# Reshaping a nanobody against the toxin CcdB

Our target was CcdB from an unclassified Sphingomonas, a member of a toxin family known for poisoning DNA gyrase.

Target sequence: MAQFDVFRLSDSSLVLDCQSDLINAYETRFVVPLIVAEADAVIIPRLHPRFRIEETDVVMVTQFAGTISRRELMTRIGSLEHERLRIISAIDVLTGSG

Starting nanobody: QVQLVESGGGSVQAGGSLRLSCAASGYTDSIFQFGWFRQAPGKEREGVAALATENGITYYADSVKGRFTVSLDNAKNTVYLQMNSLKPEDTALYYCAAALLIRRGGILRISDSYWGQGTQVTVSA

This is the structural model for those sequences.
């Protein structure tokens, strides 16, 4: 598994694996939920970037970041590596680095 | 089912301060974010400030950073916008908005936002 892989959990929810590849051996993963958003939902654009996954618009809800067991990450459905700068920018808002 | 009522608008001279309030009522437990927006005549509505309810993280537009502060009183379900060092360019109708997390069809979703009616802020040169 690599940084910014997208996984579907057993309850059908989506998570973005944000764990650095430099610390990939840990039993836990730092993840952020990707949540389906209605068309007119008002979000904080830099904190909540919108992506398209499997024909569905989802929003990275960065303040819901957390850790889960790597054993929960069984079903990889894609990667958001090409969106790295937007994802890092969102995390920077959360941590005060931006 | 969420109602937002803004107050605190008015007229002030440049350099002055105002504090806007947005009181939320109804099913407020699902609100995960408040936002302040403004619209000047002939312009598009723009985001000014926002606050995430769970952890208090804030966001500000570049045009207001250092002058405006958003805050939340959880006990009153009221979000505030403290506006200092006001400029004529801050003249606008100010709106409060709330974004909700809801479960629909077993899936967690971000709903369309709820909006207040707006409160006018006028800053004289």
């Amino acid at each position: 598994m690599a940084q910014f892989d997208v996984f579907r959990l057993s309850d059908s929810s989506l998570v973005l694996d944000c764990q650095s590849d430099l610390i990939n051996a840990y039993e836990t993963r730092f993840v952020v939920p990707l949540i389906v958003a209605e068309a007119d939902a008002v979000i904080i654009p830099r904190l909540h970037p919108r992506f398209r996954i499997e024909e569905t618009d989802v929003v990275m809800v960065t303040q819901f970041a957390g850790t889960i067991s790597r054993r929960e990450l069984m079903t990889r459905i894609g990667s958001l590596e090409h969106e790295r700068l937007r994802i890092i920018s969102a995390i920077d808002v959360l941590t005060g680095s931006g | 089912q969420v109602q937002l009522v803004e107050s605190g608008g008015g007229s002030v001279q440049a350099g002055g301060s105002l504090r806007l309030s947005c009181a939320a009522s109804g099913y407020t437990d699902s609100i995960f974010q408040f936002g302040w927006f403004r619209q000047a005549p002939g312009k598009e509505r723009e985001g000014v400030a926002a606050l995430a309810t769970e952890n208090g993280i804030t966001y500000y537009a570049d045009s207001v950073k250092g002058r405006f502060t958003v805050s939340l009183d959880n006990a009153k379900n009221t979000v505030y916008l403290q506006m200092n060092s006001l400029k004529p360019e801050d003249t606008a109708l100010y709106y409060c908005a709330a974004a909700l997390l809801i479960r629909r069809g077993g899936i967690l979703r971000i709903s369309d936002s709820y909006w207040g009616q707006g409160t006018q802020v006028t800053v004289s040169a």

The site centred on the target's Ile35 to His48, where hydrophobic residues flank the acidic Glu38 and Asp40, with Gln63 and Phe64 nearby. The nanobody met it with all three CDR loops and some framework. Numbering runs sequentially along each chain, not by an antibody scheme.

Every structure and binding effect here was computed, and none was measured. A script chose the edits, always in the binder, and each variant was compared with the best so far, the working design.

## 1. Leu108→His/Ser111→Asp

Both CDR3 residues only grazed the target, Leu108 at Ile35 and Val36, Ser111 at Glu38 and Ala41. Introducing the pair decreased predicted affinity. No reliable pose emerged. Aspartate may have been unwelcome beside the target's Glu38, though histidine could share the blame.

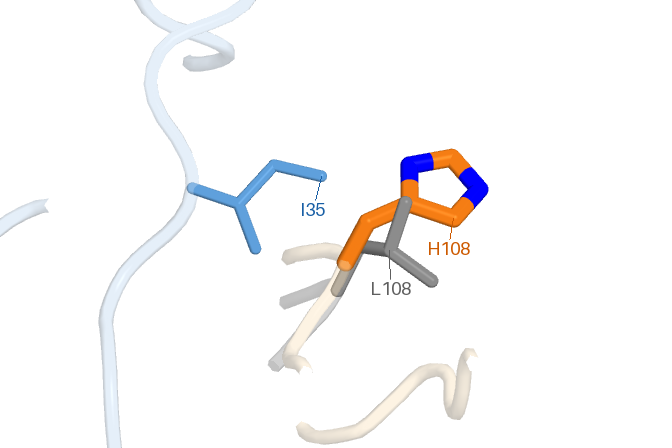
Leu108→His near target Ile35, with the old side chain gray, the new one orange and the target blue. Here and below, any dashes link polar atoms that lie close in one sampled model; a bond that most other predictions lack is treated as absent in the text.

## 2. Asp112→Trp

Asp112 in CDR3 lay against target Asp40 and hydrogen-bonded to its backbone, close to the like charges of that residue and Glu38. Tryptophan was expected to lower affinity sharply. The complex could not be modelled with confidence. Removing the charge was evidently not enough, and the large ring probably fitted poorly.

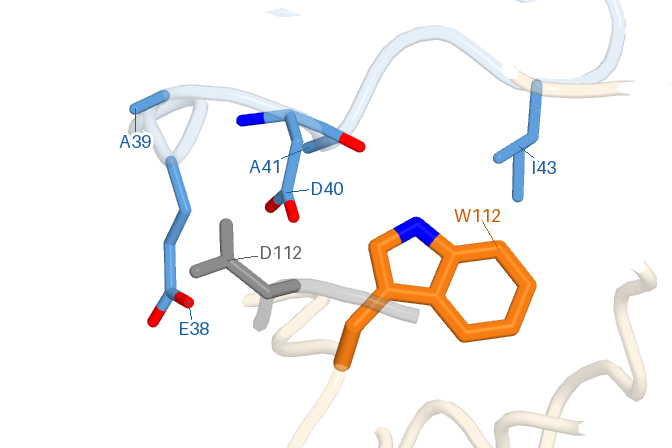
Asp112→Trp beside target Glu38, Asp40 and Ala41.

## 3. Arg109→Tyr/Ser113→Pro

In CDR3, Arg109 rested on target Val36, while Ser113 touched Val42 and hydrogen-bonded to its backbone. When both were replaced, the predicted complex was weaker. Its geometry was uncertain, but proline has neither a hydroxyl nor a backbone NH to donate, which may have mattered.

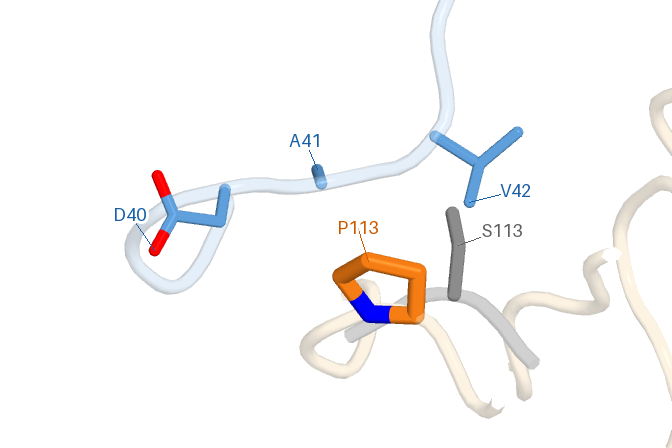
Ser113→Pro near target Asp40, Ala41 and Val42.

## 4. Arg104→Ser/Ile110→Val

Arg104 in CDR3 formed a salt bridge with target Glu38. Ile110 paired its backbone with Val36 and Glu38 and nestled against Ala37, Ala41 and Val59. With the binder so altered, its modelled grip loosened. No dependable pose resulted. Valine may have underfilled that hydrophobic patch, but the edits could not be separated.

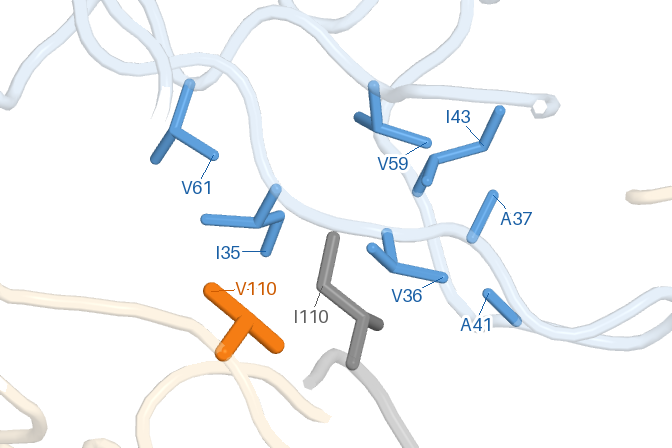
Ile110→Val among target Val36, Ala37, Ala41 and Val59.

## 5. Ala50→Ser/Ile110→Val

Here the same shortening of Ile110 accompanied an edit to CDR2's Ala50, which touched target Ile44. Predicted binding came out much weaker than for the working design. The placement was again unresolved. A hydroxyl beside isoleucine may have compounded a loss of hydrophobic packing.

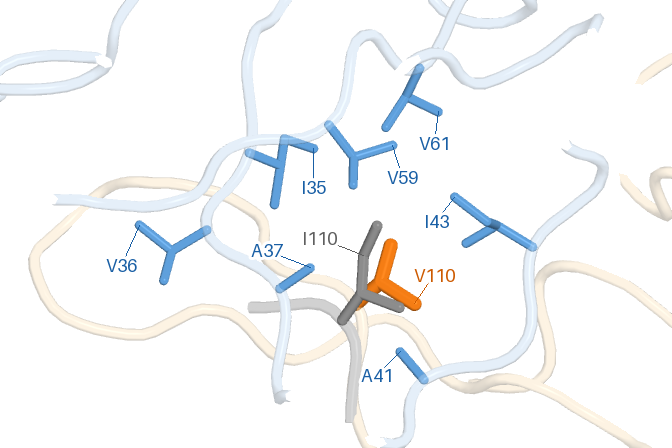
Ile110→Val near target Ala37, Ala41 and Val59, with the variant laid onto the earlier design's pose.

## 6. Ala50→Pro/Arg104→Glu

These edits replaced the alanine on target Ile44 and reversed the charge of the arginine paired with Glu38. Predicted binding improved, and this became the working design.

Pro50 stayed on Ile44, while Glu104 had no lasting partner. Binder Phe32 gained contact with target His48, and Ile107 with Ser12. Asp112 shifted its packing from Asp40 to Glu38, Leu101 left Ile35, and Trp115 left Val42. The salt bridge was apparently dispensable, and the loops may have settled more favorably.

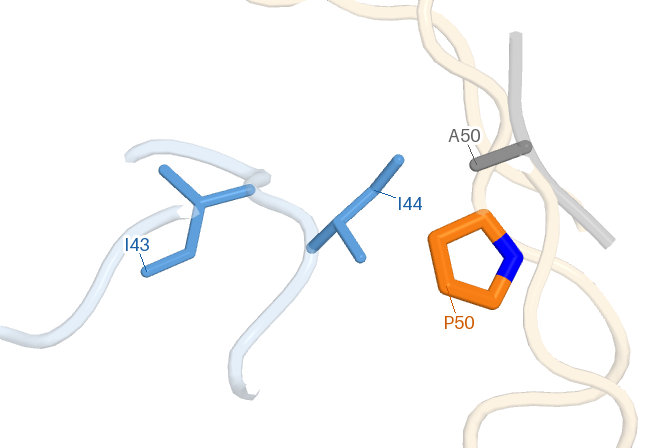
Ala50→Pro beside target Ile43 and Ile44.

## 7. Phe32→His/Gln33→Glu

In CDR1, Phe32 now leaned on target His48 and Val61, and Gln33 on Val42 and Ile44. Introducing these edits greatly decreased computed affinity. No trustworthy pose remained. A more polar ring and a new charge probably suited this largely hydrophobic surface poorly.

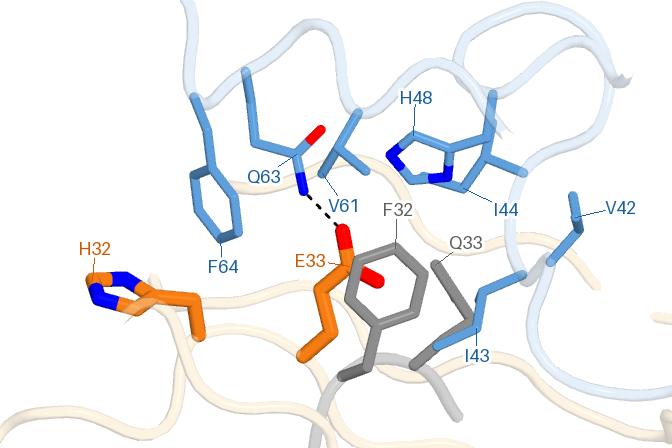
Phe32→His/Gln33→Glu near target Val42, Ile44, His48 and Val61.

## 8. Gln33→Asn/Ala99→Pro

Gln33 lay on target Val42 and Ile44, and CDR3's Ala99 on Ala41. The pair was expected to lower affinity substantially. The model offered no settled arrangement. Proline may have distorted the base of CDR3, or asparagine may have held its polar amide awkwardly.

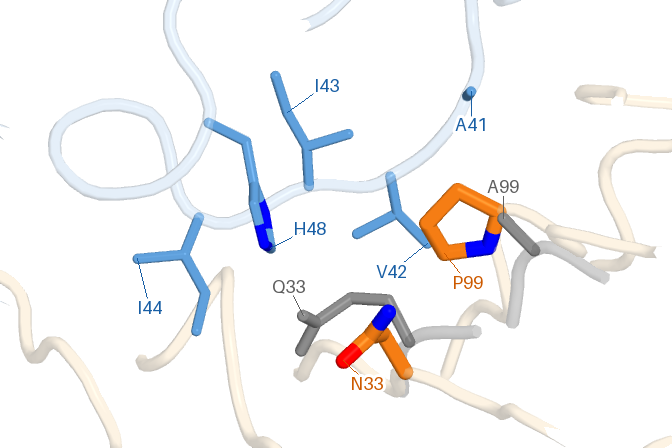
Gln33→Asn/Ala99→Pro near target Ala41, Val42 and Ile44, with the variant laid onto the earlier design's pose.

## 9. Gln33→Ala/Asp112→Asn

Gln33 still covered target Val42 and Ile44, while Asp112 touched Glu38 and bonded to the backbone of Asp40, near both negative charges. With both edits introduced, the predicted complex was tighter, and we carried them forward.

Ala33 kept Val42, and Asn112 kept Glu38 without the hydrogen bond. Binder Ala52 reached Ile44, and Tyr59 moved from Ile44 to Pro45. Asparagine plausibly relieved repulsion without adding bulk, and alanine removed a polar group from a greasy surface. Either could explain the gain.

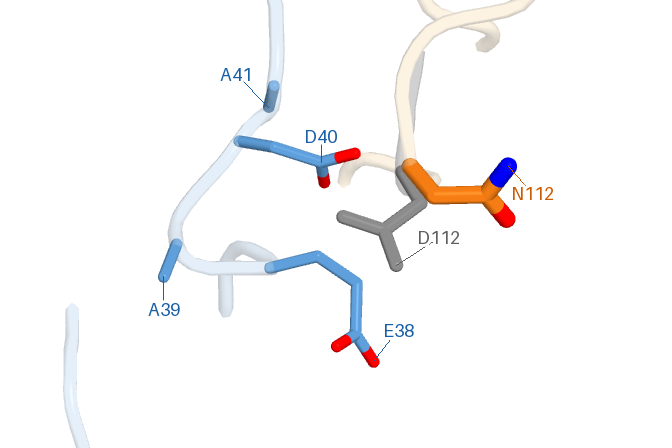
Asp112→Asn beside target Glu38, Asp40 and Ala41.

## 10. Arg109→Thr

Arg109 lay against target Val36. With threonine in its place, the binder's predicted grip loosened greatly. Thr109 still touched Val36, and binder Tyr59 lost a contact with Arg46. Those changes hardly explained the drop, though losing positive charge near the target's acidic loop might.

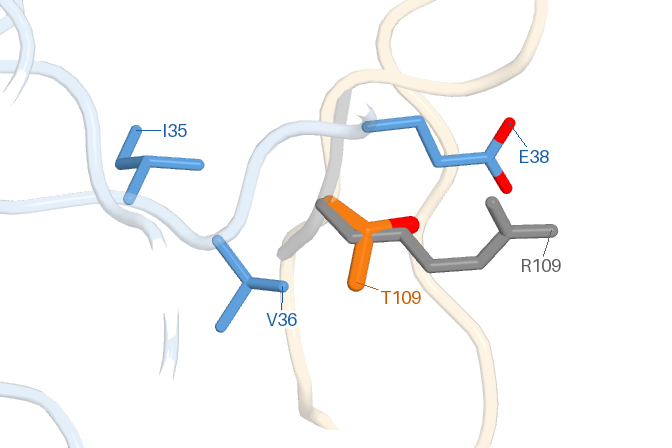
Arg109→Thr near target Ile35, Val36 and Glu38.

## 11. Phe32→Ala

The ring of Phe32 sat against target His48 and Val61. With alanine, computed binding came out far weaker. No convincing pose was found. Because this edit stood alone, it suggested that the ring supplied important packing, for the interface or for CDR1 itself.

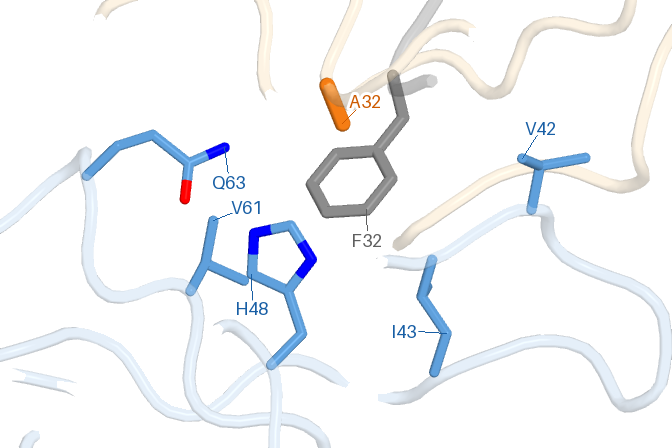
Phe32→Ala near target Ile43, His48 and Val61.

## 12. Pro50→Ala

Pro50 contacted target Ile44 and Pro45, and this edit restored the original residue. Relative to the working design, predicted binding improved, so we kept the alanine.

Ala50 only brushed Ile43 and Ile44, and binder Tyr59 lost Arg46, so the contacts did not explain the gain. Perhaps proline had strained the backbone. This also hinted that Arg104→Glu had driven variant 6, although it was never tested alone.

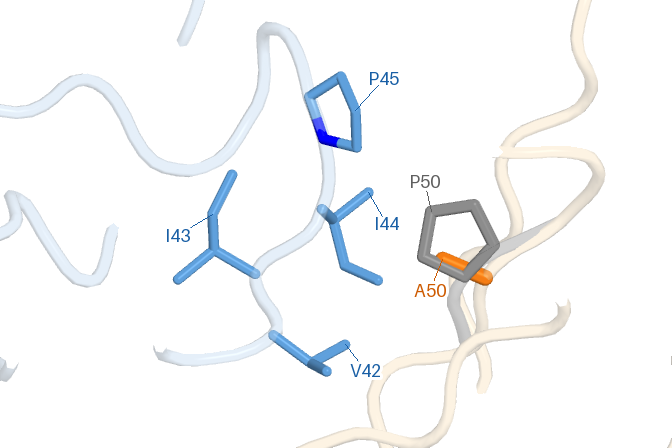
Pro50→Ala beside target Ile43, Ile44 and Pro45.

## 13. Phe32→Tyr/Leu108→Gly

Phe32 now touched target Ile43, His48 and Val61, and Leu108 touched Ile35. Introducing the pair markedly decreased predicted affinity.

Tyr32 hydrogen-bonded to His48 but left Ile43 and Val61, while Gly108 gave up Ile35 and paired with the backbone of Val36. Binder Ser111 and Asn112 also gained hydrogen bonds, but Ala33, Ala52 and Ala99 lost packing. The new polar contacts apparently could not repay the hydrophobic losses.

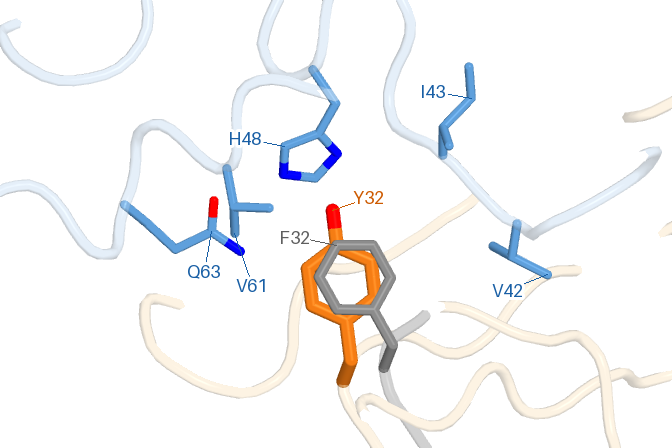
Phe32→Tyr near target Ile43, His48 and Val61.

## 14. Ile57→Tyr/Leu101→Val

Ile57 in CDR2 rested on target Leu47, and Leu101 in CDR3 on Ile35 and Phe64. These edits were expected to lower affinity considerably.

Tyr57 spread across Ile44, Leu47 and Val93, and Val101 kept leucine's partners. However, binder Ala33, Asn55 and Ala99 lost Val42, Gln63 and Ala41, respectively. The larger ring or the shorter valine may have tilted the binder.

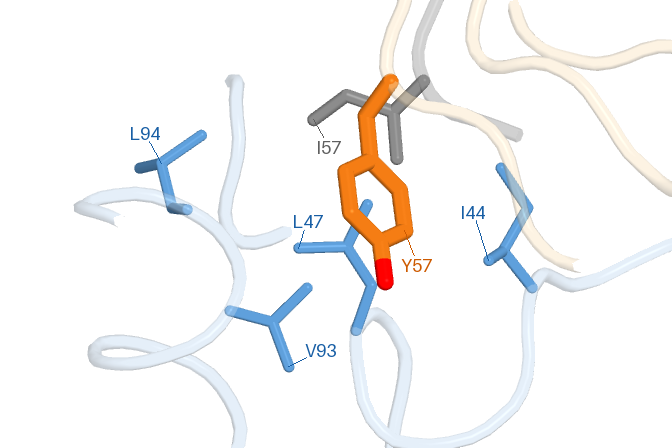
Ile57→Tyr among target Ile44, Leu47, Val93 and Leu94.

## 15. Tyr59→Phe/Arg109→Gln

Tyr59 in CDR2 lay on target Pro45, while Arg109 touched Val36 and by now formed a salt bridge with Glu38. When both were changed, the modelled complex was weaker.

Phe59 and Gln109 kept their packing, but the bridge disappeared. Binder Asn112 and Ser113 gained contacts with Asp40, and Ile107 left Ser12. The missing charge was a likely cause, consistent with variant 10.

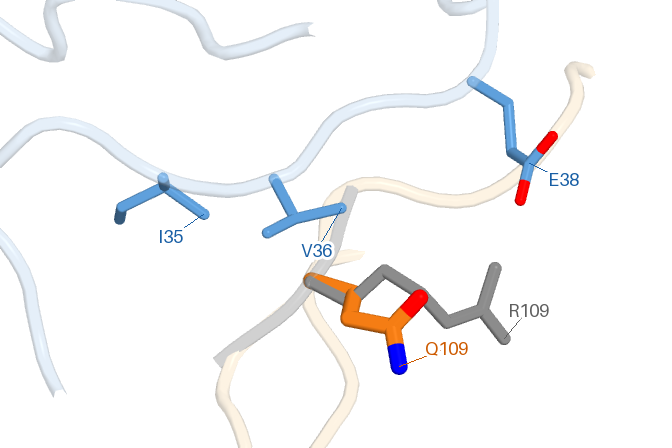
Arg109→Gln near target Ile35, Val36 and Glu38.

## 16. Arg109→Asp/Ser111→Pro

Arg109 engaged target Val36 and Glu38, while Ser111 skimmed Glu38 and Ala41. With these alterations, the predicted grip loosened sharply. No credible pose survived. Aspartate probably turned attraction into repulsion, and proline may have disturbed the backbone pairing of neighboring Ile110.

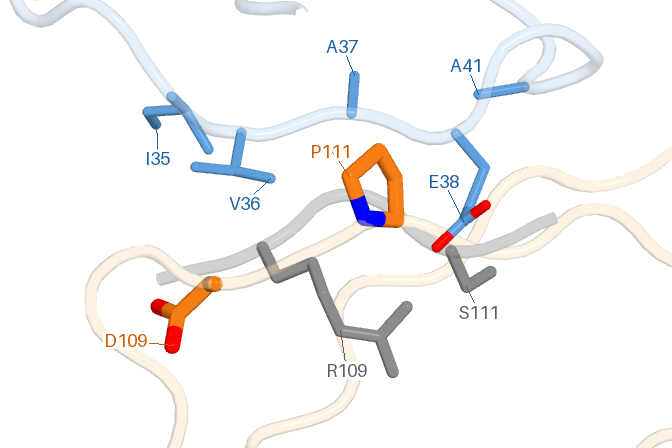
Arg109→Asp/Ser111→Pro near target Val36, Glu38 and Ala41, with the variant laid onto the earlier design's pose.

## 17. Ser113→Asp

Ser113 hydrogen-bonded to the target backbone at Asp40 and Val42. With aspartate, predicted binding came out much weaker.

Asp113 held no steady contact. Binder Asn112 picked up Asp40 and Ala41, but Ala33, Ala52 and Asn55 lost their partners. Trading a small hydrogen-bond donor for a negative charge beside an acidic loop probably displaced the binder.

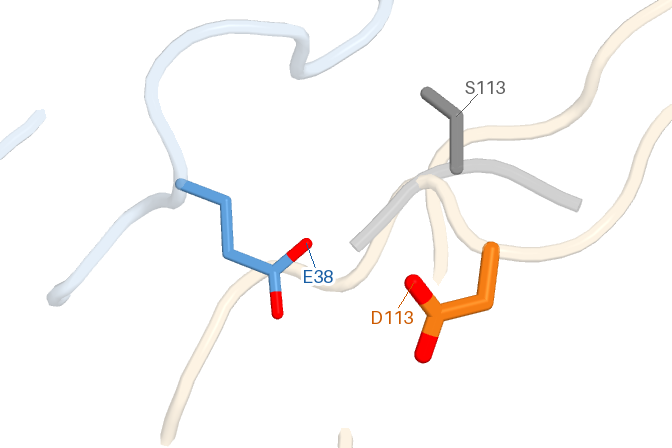
Ser113→Asp with target Glu38, the old binder laid onto the new pose.

## 18. Gly35→Ser/Ser113→Asp

The same edit to the backbone-bonding Ser113 came with one to CDR1's Gly35, which lightly touched target Val42. Predicted binding deteriorated severely. The pose was uncertain, and the added serine evidently offered no rescue from the aspartate.

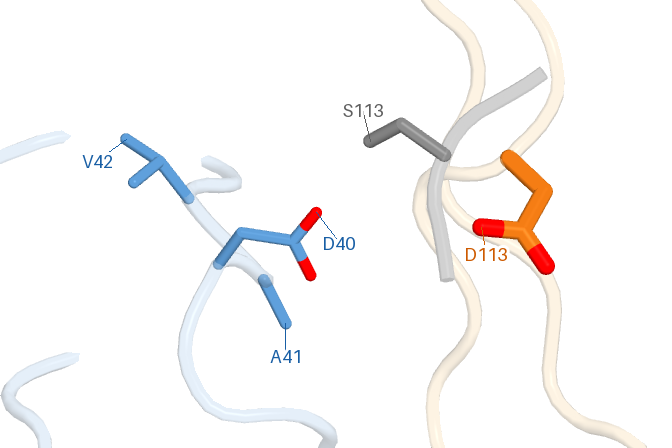
Ser113→Asp near target Asp40, Ala41 and Val42.

## 19. Tyr59→Trp/Ile110→Val

Tyr59 sat on target Pro45, while Ile110 met Ile35, Ala37 and Val59 and paired with the backbone at Val36 and Glu38. Introducing both edits greatly decreased predicted affinity. The binder could not be placed reliably. Tryptophan may have crowded the site, but every variant carrying Val110 had lost ground, suggesting that isoleucine's extra carbon mattered.

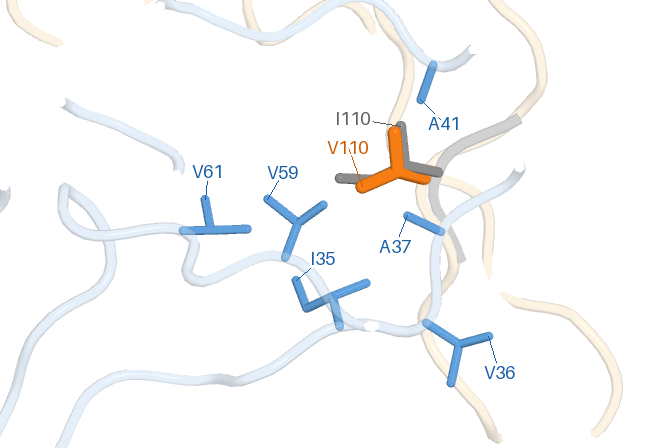
Ile110→Val among target Ile35, Ala37 and Val59.

## What this target wants

The best design was variant 12, carrying Gln33→Ala/Arg104→Glu/Asp112→Asn. It was predicted to bind far better than the start, with a confidently modelled interface.

Final nanobody: QVQLVESGGGSVQAGGSLRLSCAASGYTDSIFAFGWFRQAPGKEREGVAALATENGITYYADSVKGRFTVSLDNAKNTVYLQMNSLKPEDTALYYCAAALLIREGGILRISNSYWGQGTQVTVSA

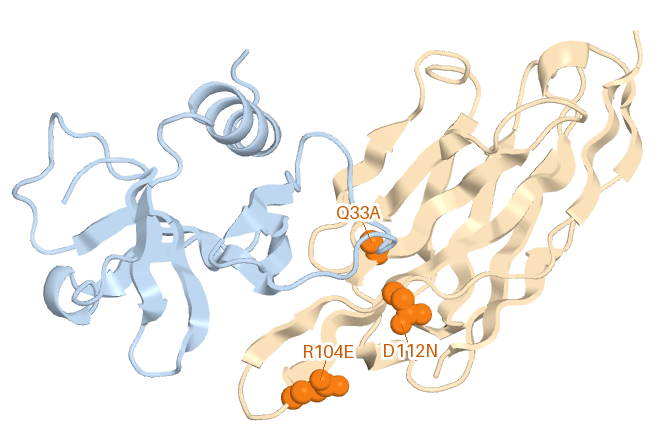
The whole final complex, with the target pale blue, the binder pale orange and side chains that differ from the start as orange spheres.

The predictions favored a CDR3 that followed the target's backbone. Binder Ile110 paired with Val36 and Glu38 while covering Ile35, Ala37 and Val59. Around the acidic loop, they favored a long, positive arginine at binder position 109, a modest neutral residue at 112, and a small hydrogen-bond donor, serine, at 113. Position 104 did not need its salt bridge.

Elsewhere they favored closely fitted hydrophobic groups: binder Phe32 against target Ile43, His48 and Val61, and alanines at 33 and 50. Binder Ile57, Tyr59, Leu101 and Leu108 completed the packing, though these were only edited in pairs.

The predictions argued against removing the ring at 32 or the arginine at 109, and against bulk at 112 or negative charge at 113. On paired evidence alone, they also discouraged shortening Ile110 and putting proline into CDR3. Extra contacts in one spot were a poor guide when packing was lost elsewhere.